Mutating a minibinder against the MAT domain of spyA

The target is the malonyl-CoA:ACP transacylase (MAT) domain of the non-reducing polyketide synthase spyA from Aspergillus fumigatus.

Target sequence: YEGSSLLRSHIDECDKILREMGLRGLIAFLFDQQPIEDVVLLHCLFFSLQYACAAAWLDAGLPVQRVIGHSIGQFTAMCISGVTTLADTLKIVAGRARLIQQKWAKERGCMLAIEVDRQGALELARSVPGHKIEVACFNGARNHVLVGTEVAIQTLEAKTSCKTRRLKTTHGFHSELVDHWLDDYMALAQSITYATPIIPIETCSEGGSWKEFTPEMLPRHSREAVYFFDAISRVDKELGPCTWVE

Starting binder sequence: DELDRLTRRELLHEMVRVLRENIERWKRRYREALESGDPNSPPLRDKFVILNSVPFFGSLEDFIKFKIRFRRAQ

Folding the sequences together gives this model.
Amino acid sequence: YEGSSLLRSHIDECDKILREMGLRGLIAFLFDQQPIEDVVLLHCLFFSLQYACAAAWLDAGLPVQRVIGHSIGQFTAMCISGVTTLADTLKIVAGRARLIQQKWAKERGCMLAIEVDRQGALELARSVPGHKIEVACFNGARNHVLVGTEVAIQTLEAKTSCKTRRLKTTHGFHSELVDHWLDDYMALAQSITYATPIIPIETCSEGGSWKEFTPEMLPRHSREAVYFFDAISRVDKELGPCTWVE
Amino acid sequence: DELDRLTRRELLHEMVRVLRENIERWKRRYREALESGDPNSPPLRDKFVILNSVPFFGSLEDFIKFKIRFRRAQ
């Protein structure tokens, strides 16, 4: 921690804002060895650490041409790009996590990484009659994440010969399982201000990056699949030789 | 894996250490490129993208380990 002046001011700012929102803050839990089971705290820590790292690159003077985020990382990208202020971004991250914690149904869902091409992943998602399985992420040419109920994913695991791996997630994100809280999330999304980005941002959306940011795009982001491979491919094609930093 | 034996505090320290090393390496290469005057040197030629990946971690430690491993490969 003594060498943490690189991140300290950024983490302290995040911590201050969260405490002003009535939350317990972040600092004590960075040094606590107990598992963090509170979704609100966990997601705020993911965002705050990731934000501080990105801010450190900007502080060093890196000439950034694009920011991109995967899932929760989209909020970091929105903040760093200037679409949302830090306070509004923390409001969204904490508020979304509270909805997950309070409004998710009894069935949390399960996420399963699978090594197959995209067409194969789509076919596997349709291969379990009576159960809805969706593709949550298109992460690479042969790297996808499926999501569904525990029973649905167990059934798929038993019948496929593809290489699979259960993810250590708390919930089945990017699926119909989030539908219970999307209306409340829309209200939260409407409570903040969206500006024109000062650093171009790539969203992991189907068919192309968002042209403008509006409140309804946040529920869509949580519900729809993460098109990470498509987004990386678009950036590479558009910019040519890139250096990617985290 | 050595990271699996580290405490949260040790993981955070290592994460910061590797990030600082990467930033200082870039600063040095950028300064050298400016002094050389070659516009085709990678620090002047390349486009820089900040990547904010969170591939569905269930714990803070797994998130930090991912960041350490990614940054060590840069």
């Amino acid at each position: 921690y003594e060498g943490s002046s690189l991140l300290r001011s950024h983490i302290d700012e995040c911590d201050k804002i969260l405490r002003e929102m009535g939350l317990r803050g972040l600092i004590a839990f960075l040094f606590d060895q107990q598992p963090i089971e509170d979704v609100v705290l966990l997601h705020c820590l993911f965002f705050s650490l990731q934000y501080a790292c990105a801010a450190a690159w900007l502080d060093a003077g890196l000439p950034v041409q694009r920011v991109i985020g995967h899932s929760i990382g989209q909020f970091t990208a929105m903040c760093i790009s200037g679409v949302t202020t830090l306070a509004d971004t923390l409001k969204i991250v904490a508020g979304r996590a509270r909805l997950i914690q309070q409004k998710w149904a009894k069935e949390r869902g399960c996420m399963l990484a699978i090594e197959v091409d995209r067409q194969g992943a789509l076919e596997l998602a349709r291969s379990v009659p009576g159960h809805k399985i969706e593709v949550a992420c298109f992460n690479g040419a042969r790297n996808h994440v499926l999501v569904g109920t525990e029973v649905a994913i167990q059934t798929l695991e038993a019948k496929t010969s593809c290489k699979t791996r259960r993810l250590k997630t708390t919930h089945g994100f990017h699926s119909e399982l989030v539908d219970h809280w999307l209306d409340d999330y829309m209200a939260l999304a409407q409570s903040i201000t969206y500006a024109t980005p000062i650093i171009p941002i790539e969203t992991c959306s189907e068919g192309g990056s968002w042209k403008e940011f509006t409140p309804e795009m946040l529920p869509r982001h949580s519900r729809e699949a993460v098109y990470f491979f498509d987004a990386i491919s678009r950036v590479d094609k558009e910019l040519g030789p890139c250096t990617w930093v985290e | 894996d050595e990271l699996d034996r580290l405490t949260r505090r040790e993981l955070l320290h290592e994460m910061v250490r590797v990030l600082r090393e990467n930033i200082e390496r870039w600063k040095r290469r950028y300064r050298e490129a400016l002094e050389s005057g070659d516009p085709n040197s990678p620090p002047l030629r390349d486009k820089f993208v900040i990547l904010n990946s969170v591939p569905f971690f269930g714990s803070l430690e797994d998130f930090i380990k991912f960041k350490i491993r990614f940054r060590r490969a840069q």

Every structure and every change in binding described here is a computed prediction, and none has been measured.

What do the binder mutations L12Y+I50L do to the starting design?

They are predicted to be very helpful, and this candidate becomes the parent sequence, the one to build on and compare against. In the binder's first helix, Y12 keeps leucine's contacts with target L30 and L49 and also reaches L7 and I11. On the binder's strand, L50 retains backbone hydrogen bonds to target R66 and I68 while trading target L58 and V67 for W57. Better filling of hydrophobic space is a plausible reason, though neither mutation can be credited alone.

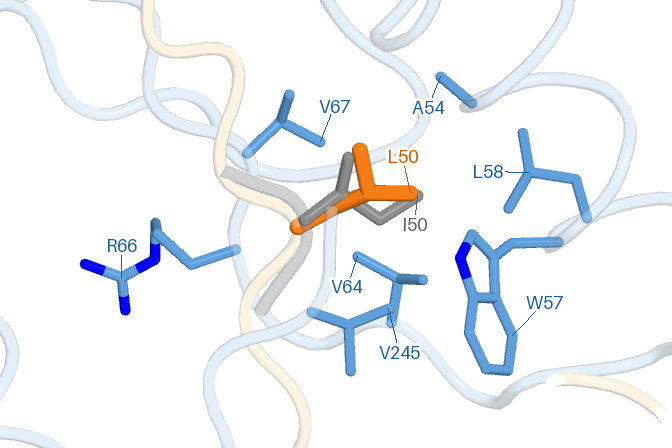
I50L, with the old side chain gray, the new one orange, and target residues including A54, W57 and V64 blue. Throughout, dashed lines are the polar contacts of just the one model drawn; the text follows the consensus of the predictions, so the two can differ.

How does D46E+F70V fare?

The pair is predicted to be slightly helpful and joins the parent sequence. Just before the strand, E46 keeps the hydrogen bond to target T243 and rests its longer side chain against that residue. In the second helix, V70 touches target E246 as phenylalanine did. Binder F48 also gains contact with target V245, so the benefit may come from several small adjustments.

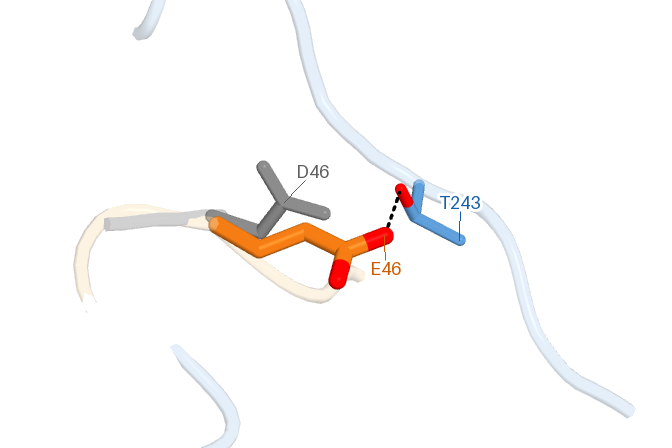
D46E beside target T243.

What happens with S53I+R71F?

This candidate is predicted to be slightly helpful, and both mutations are carried forward. At the strand's end, I53 gives up hydrogen bonds to target Q50 and E246 and lies against target H70, F228 and E246. In the second helix, F71 loses arginine's hydrogen bond to the target E246 backbone but stays against target C53 and E246. Added nonpolar contact may outweigh the lost bonds, and binder N52 gains its own hydrogen bond to target Q50.

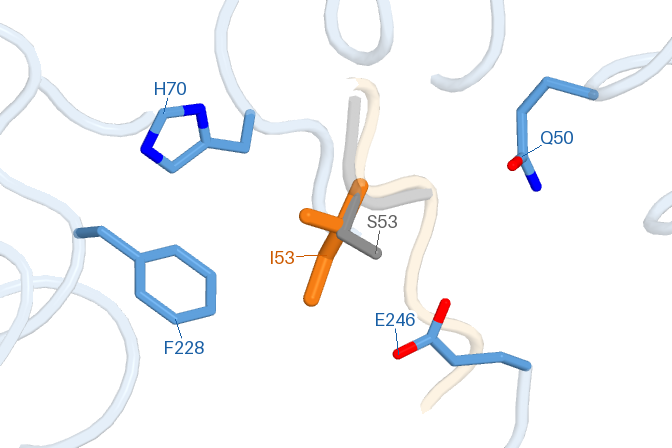
S53I among target Q50, H70, F228 and E246.

What is the effect of K47T+D62Q?

It is predicted to be harmless but no better, so the parent sequence stays. T47 loses lysine's hydrogen bond to the target L239 backbone but preserves the strand's pairing with target T243, which needs no particular side chain. In the second helix, Q62 settles against target K168, which aspartate only grazed.

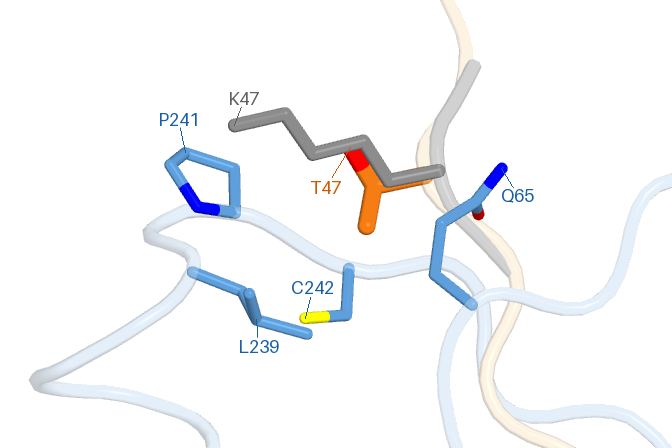
K47T with target Q65, L239, P241 and C242.

How do the neighbouring strand mutations F48Y+V49I compare?

They are predicted to be neutral and are not kept. Y48 meets the same target residues as phenylalanine, including L62 and P63, while the larger I49 adds target V235. Both retain their backbone hydrogen bonds, which may be why so little changes.

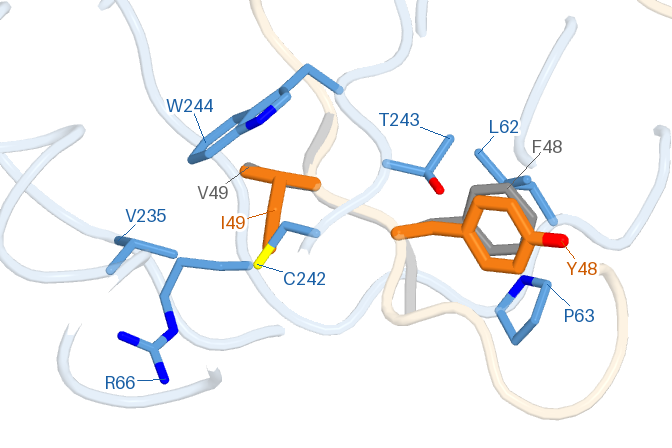
F48Y+V49I against target L62, P63, V235 and W244.

What about Y12F+F56M?

This pair is predicted to be harmless, without displacing the parent sequence. F12 still meets target I11, L30 and L49. In the loop after the strand, M56 leaves much of phenylalanine's pocket, including target M111, C137 and L167, but touches target H43 and I72 and makes a backbone hydrogen bond to T170. The new contacts may offset the losses.

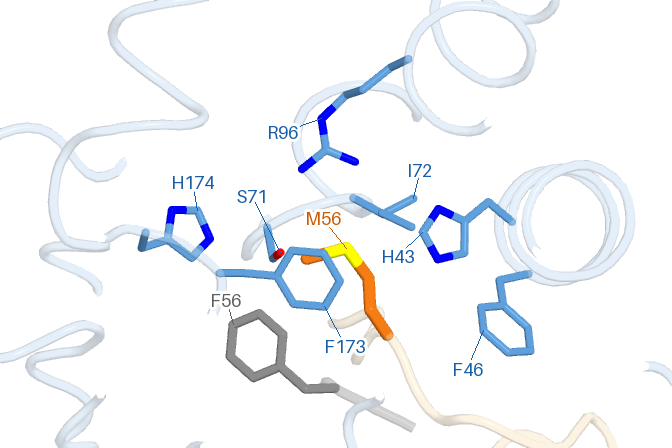
F56M near target H43, S71, I72 and F173.

Where does N52I+F57W lead?

It is predicted to be slightly harmful and is dropped. On the strand, I52 keeps the backbone pairing, but cannot reproduce asparagine's side-chain hydrogen bonds to target Q50 and the I68 backbone. In the loop, W57 contacts target K168 where phenylalanine met target F46. Losing the polar bonds is a likely cost, although either mutation could be responsible.

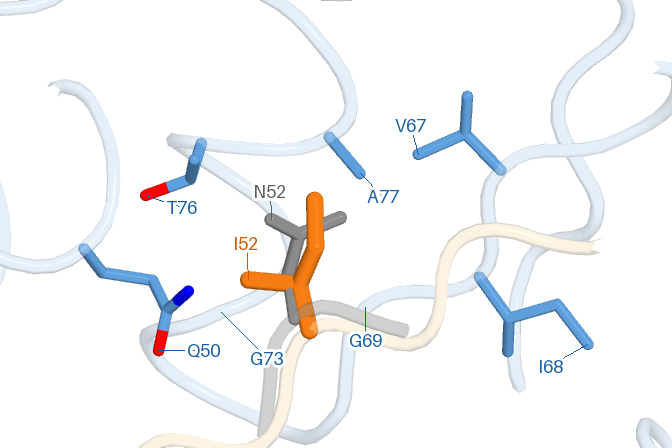
N52I among target Q50, I68, G73 and T76.

What does N22E+V70I bring?

The mutations are predicted to be neutral, and the parent sequence stands. In the first helix, E22 leans on target W57 as asparagine did, and I70 takes over valine's contact with target E246. Neither finds a new partner.

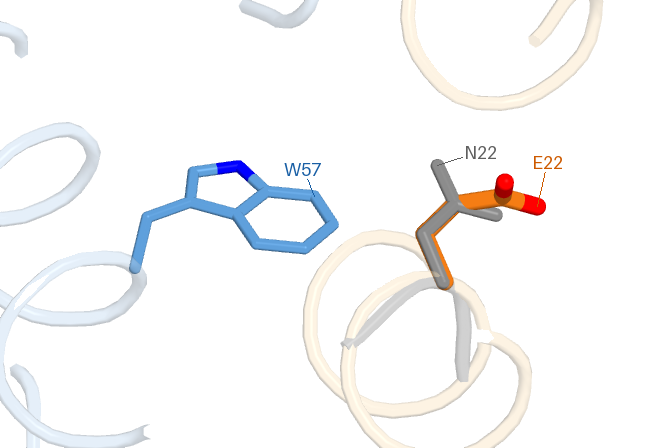
N22E next to target W57.

How does the binder respond to S59Y+F63M?

Together these are predicted to be slightly harmful, so neither is kept. Loop residue S59 only skims target L42 and F46, whereas Y59 lies against target K168. In the second helix, M63 keeps target F46 and L49 and adds Q50. Meanwhile binder N52 loses its hydrogen bond to target Q50, so the cost may be indirect.

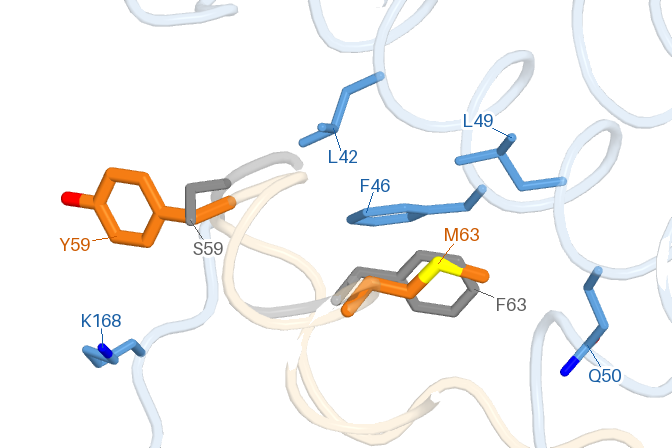
S59Y+F63M with target F46, L49, Q50 and K168.

What follows from Y12F+N52H?

The candidate is predicted to be slightly harmful and is set aside. F12 preserves most of tyrosine's hydrophobic contacts. H52 stays against target Q50, G73 and T76 but, despite being polar, loses the side-chain hydrogen bonds to target Q50 and I68. The parallel with isoleucine suggests that asparagine's particular geometry matters here, though neither replacement is tested alone.

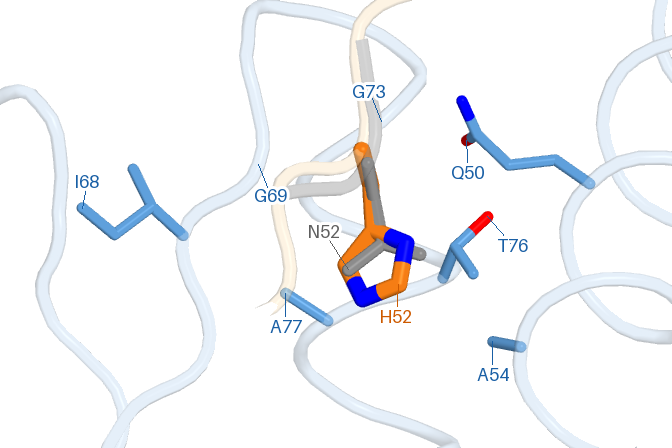
N52H surrounded by target Q50, I68, G73, T76 and A77.

What comes of F57Y+S59I in the loop?

It is predicted to be harmless, with no gain to carry forward. Y57 loosens phenylalanine's contact with target F46, and I59, like serine, hardly reaches target L42 or F46. These side chains appear to be peripheral.

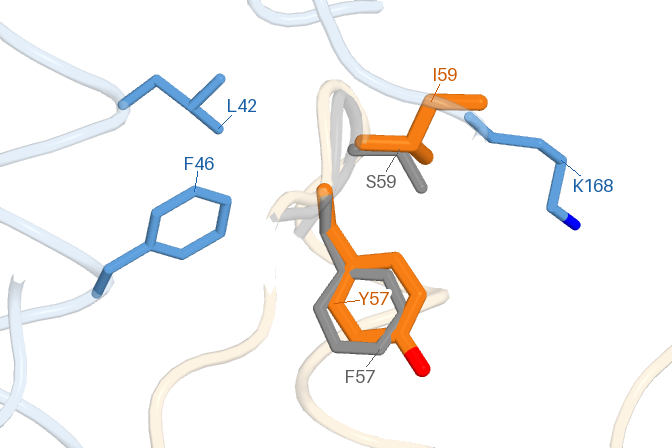
F57Y+S59I near target L42, F46 and K168.

How does H13R+R45Q turn out?

The pair is predicted to be neutral, leaving the parent sequence unchanged. In the first helix, H13 scarcely meets the target, while R13 forms a salt bridge with target E2. Loop position 45 has no stable contact before or after. A salt bridge at the interface's edge may earn little because water competes for both charges.

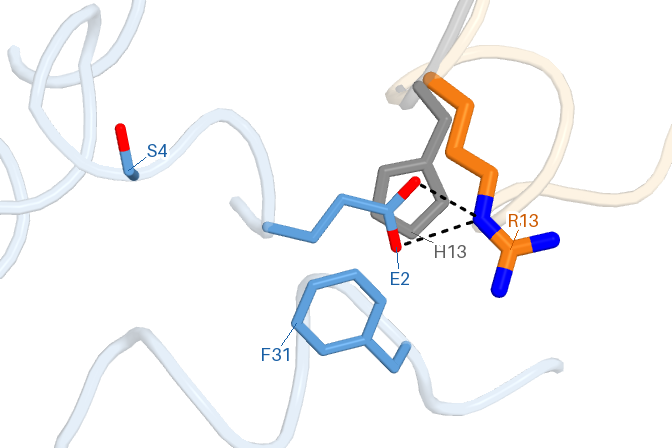
H13R with target E2, S4 and F31.

And the combination Y12F+H13R?

This too is predicted to be neutral and is not adopted. F12 retains target I11, L30, F31 and L49, suggesting that tyrosine's hydroxyl is dispensable. R13 now only brushes target E2, so its salt bridge is not a consistent feature.

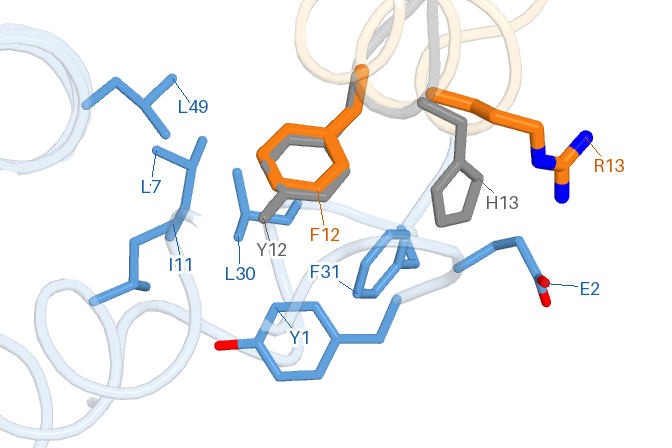
Y12F+H13R beside target E2, I11, L30, F31 and L49.

What does E46N+F63Y change?

Predicted to be harmless, it offers no advantage over the parent sequence. N46 keeps the hydrogen bond to target T243 without a negative charge and touches target P241 and C242. Y63 sits against target F46 and L49 just as phenylalanine does.

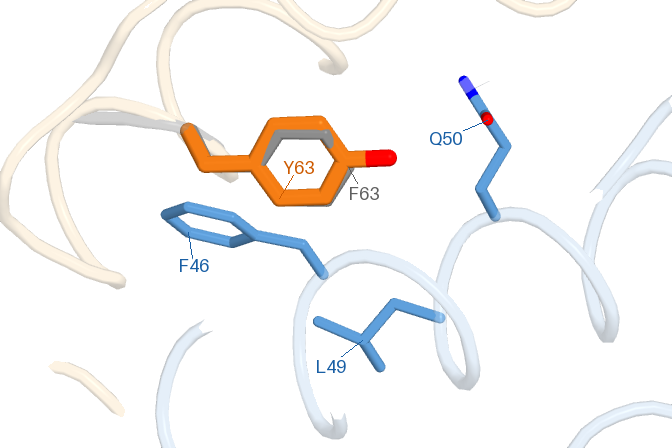
F63Y facing target F46, L49 and Q50.

How does F48L+V70Y perform?

The exchange is predicted to be neutral and is not retained. L48 covers phenylalanine's patch, adds target V64 and keeps the backbone bond to target Q65, so an aromatic ring seems unnecessary. Y70, though much larger than valine, still meets only target E246.

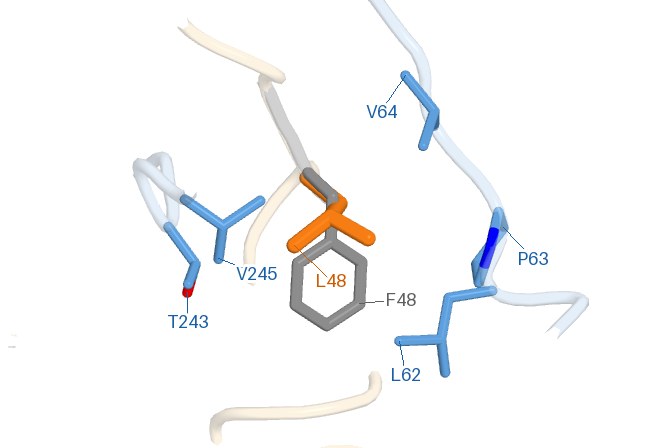
F48L against target L62, P63, V64, T243 and V245.

What is the result of R8A+V70N?

These mutations are predicted to be harmless, and the parent sequence remains. In the first helix, A8 loses arginine's hydrogen bonds to the backbone of target F29, D32 and Q34. N70 gains a hydrogen bond to target E246, and binder V54 gains a backbone bond to target H70. Either the gains compensate or the arginine contributes less than its contacts suggest.

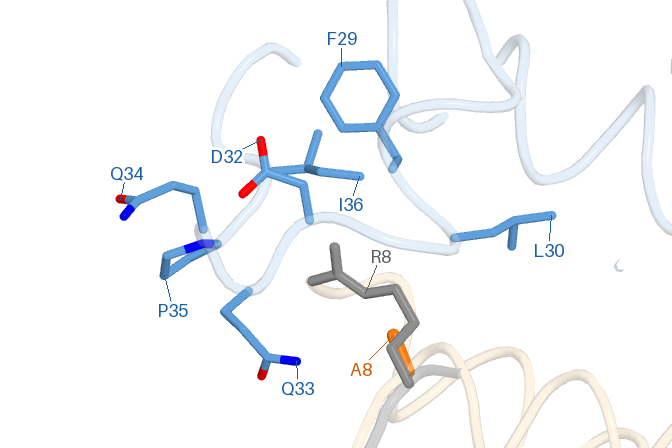
R8A near target F29, L30, D32, Q34 and I36.

What happens with Y12F+F56G?

The pair is predicted to be neutral and is not carried forward. F12 again holds the hydrophobic patch. G56 gives up all of phenylalanine's pocket contacts, while new backbone hydrogen bonds link it to target T170 and binder V54 to target H70. The loop may be compensating through its backbone.

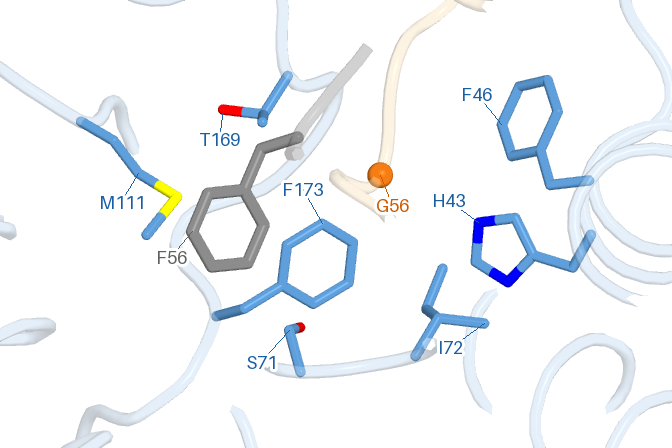
F56G with target S71, M111, T169 and F173.

How does F56W+F63V compare with the parent sequence?

It is predicted to be harmless but no improvement. W56 keeps target F173, leaves M111 and C137, and reaches H43, I72 and R96, with hydrogen bonds to target S71 and the T170 backbone. The smaller V63 holds target F46 but loses L49. The contacts do not reveal whether these changes cancel or each matters little.

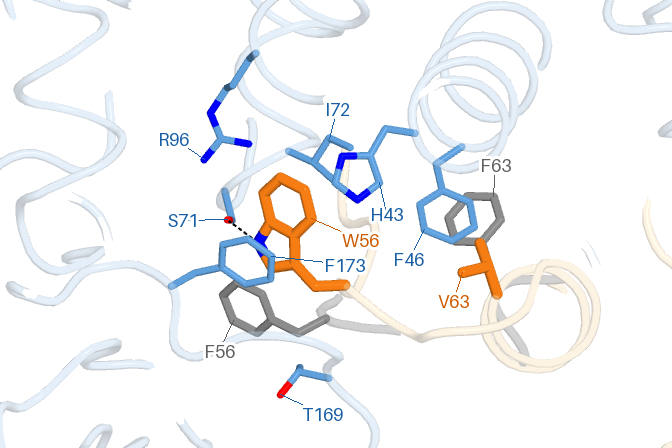
F56W+F63V among target H43, F46, S71, R96 and F173.

Which design comes out best overall?

It carries L12Y+D46E+I50L+S53I+F70V+R71F. It is predicted to bind far better than the starting design, and its interface is modelled with confidence.

Final binder sequence: DELDRLTRRELYHEMVRVLRENIERWKRRYREALESGDPNSPPLREKFVLLNIVPFFGSLEDFIKFKIRVFRAQ

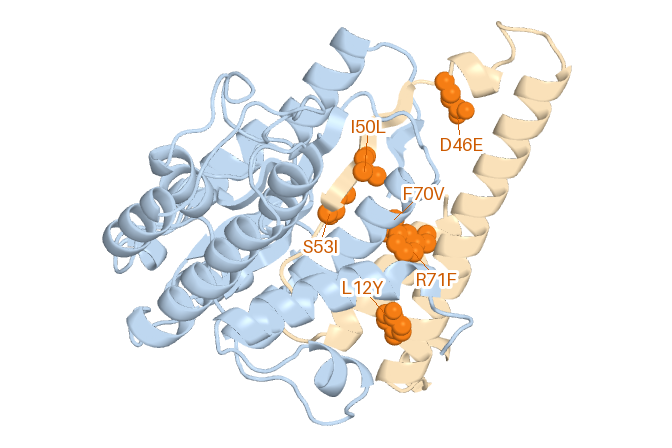
The final complex, with the target pale blue, the binder pale orange and the side chains that differ from the start as orange spheres.

What does this target want from a binder?

The predictions favor a binder strand, residues 47 to 52, whose backbone pairs with target Q65 to H70 on one side and T243 to V245 on the other. Hydrophobic side chains suit binder positions 48 to 51 and 53. The largest gain pairs leucine at 50 with tyrosine at 12, where phenylalanine also appears to serve against target I11, L30 and L49. Binder L19, I23 and W26 cover the surface around target W57, and L60 and F63 meet target F46, although of these only position 63 is varied. Smaller gains accompany E46 with V70, and I53 with F71.

The predictions also favor keeping asparagine at binder position 52. Every slightly harmful candidate loses its hydrogen bond to target Q50, so replacing or disturbing it is best avoided, with the caution that each of those candidates carries two mutations. Binder positions 56 and 70 accept very different side chains, and neither extra bulk there nor an added charge at 13 or 22 brings a predicted gain in the combinations tried.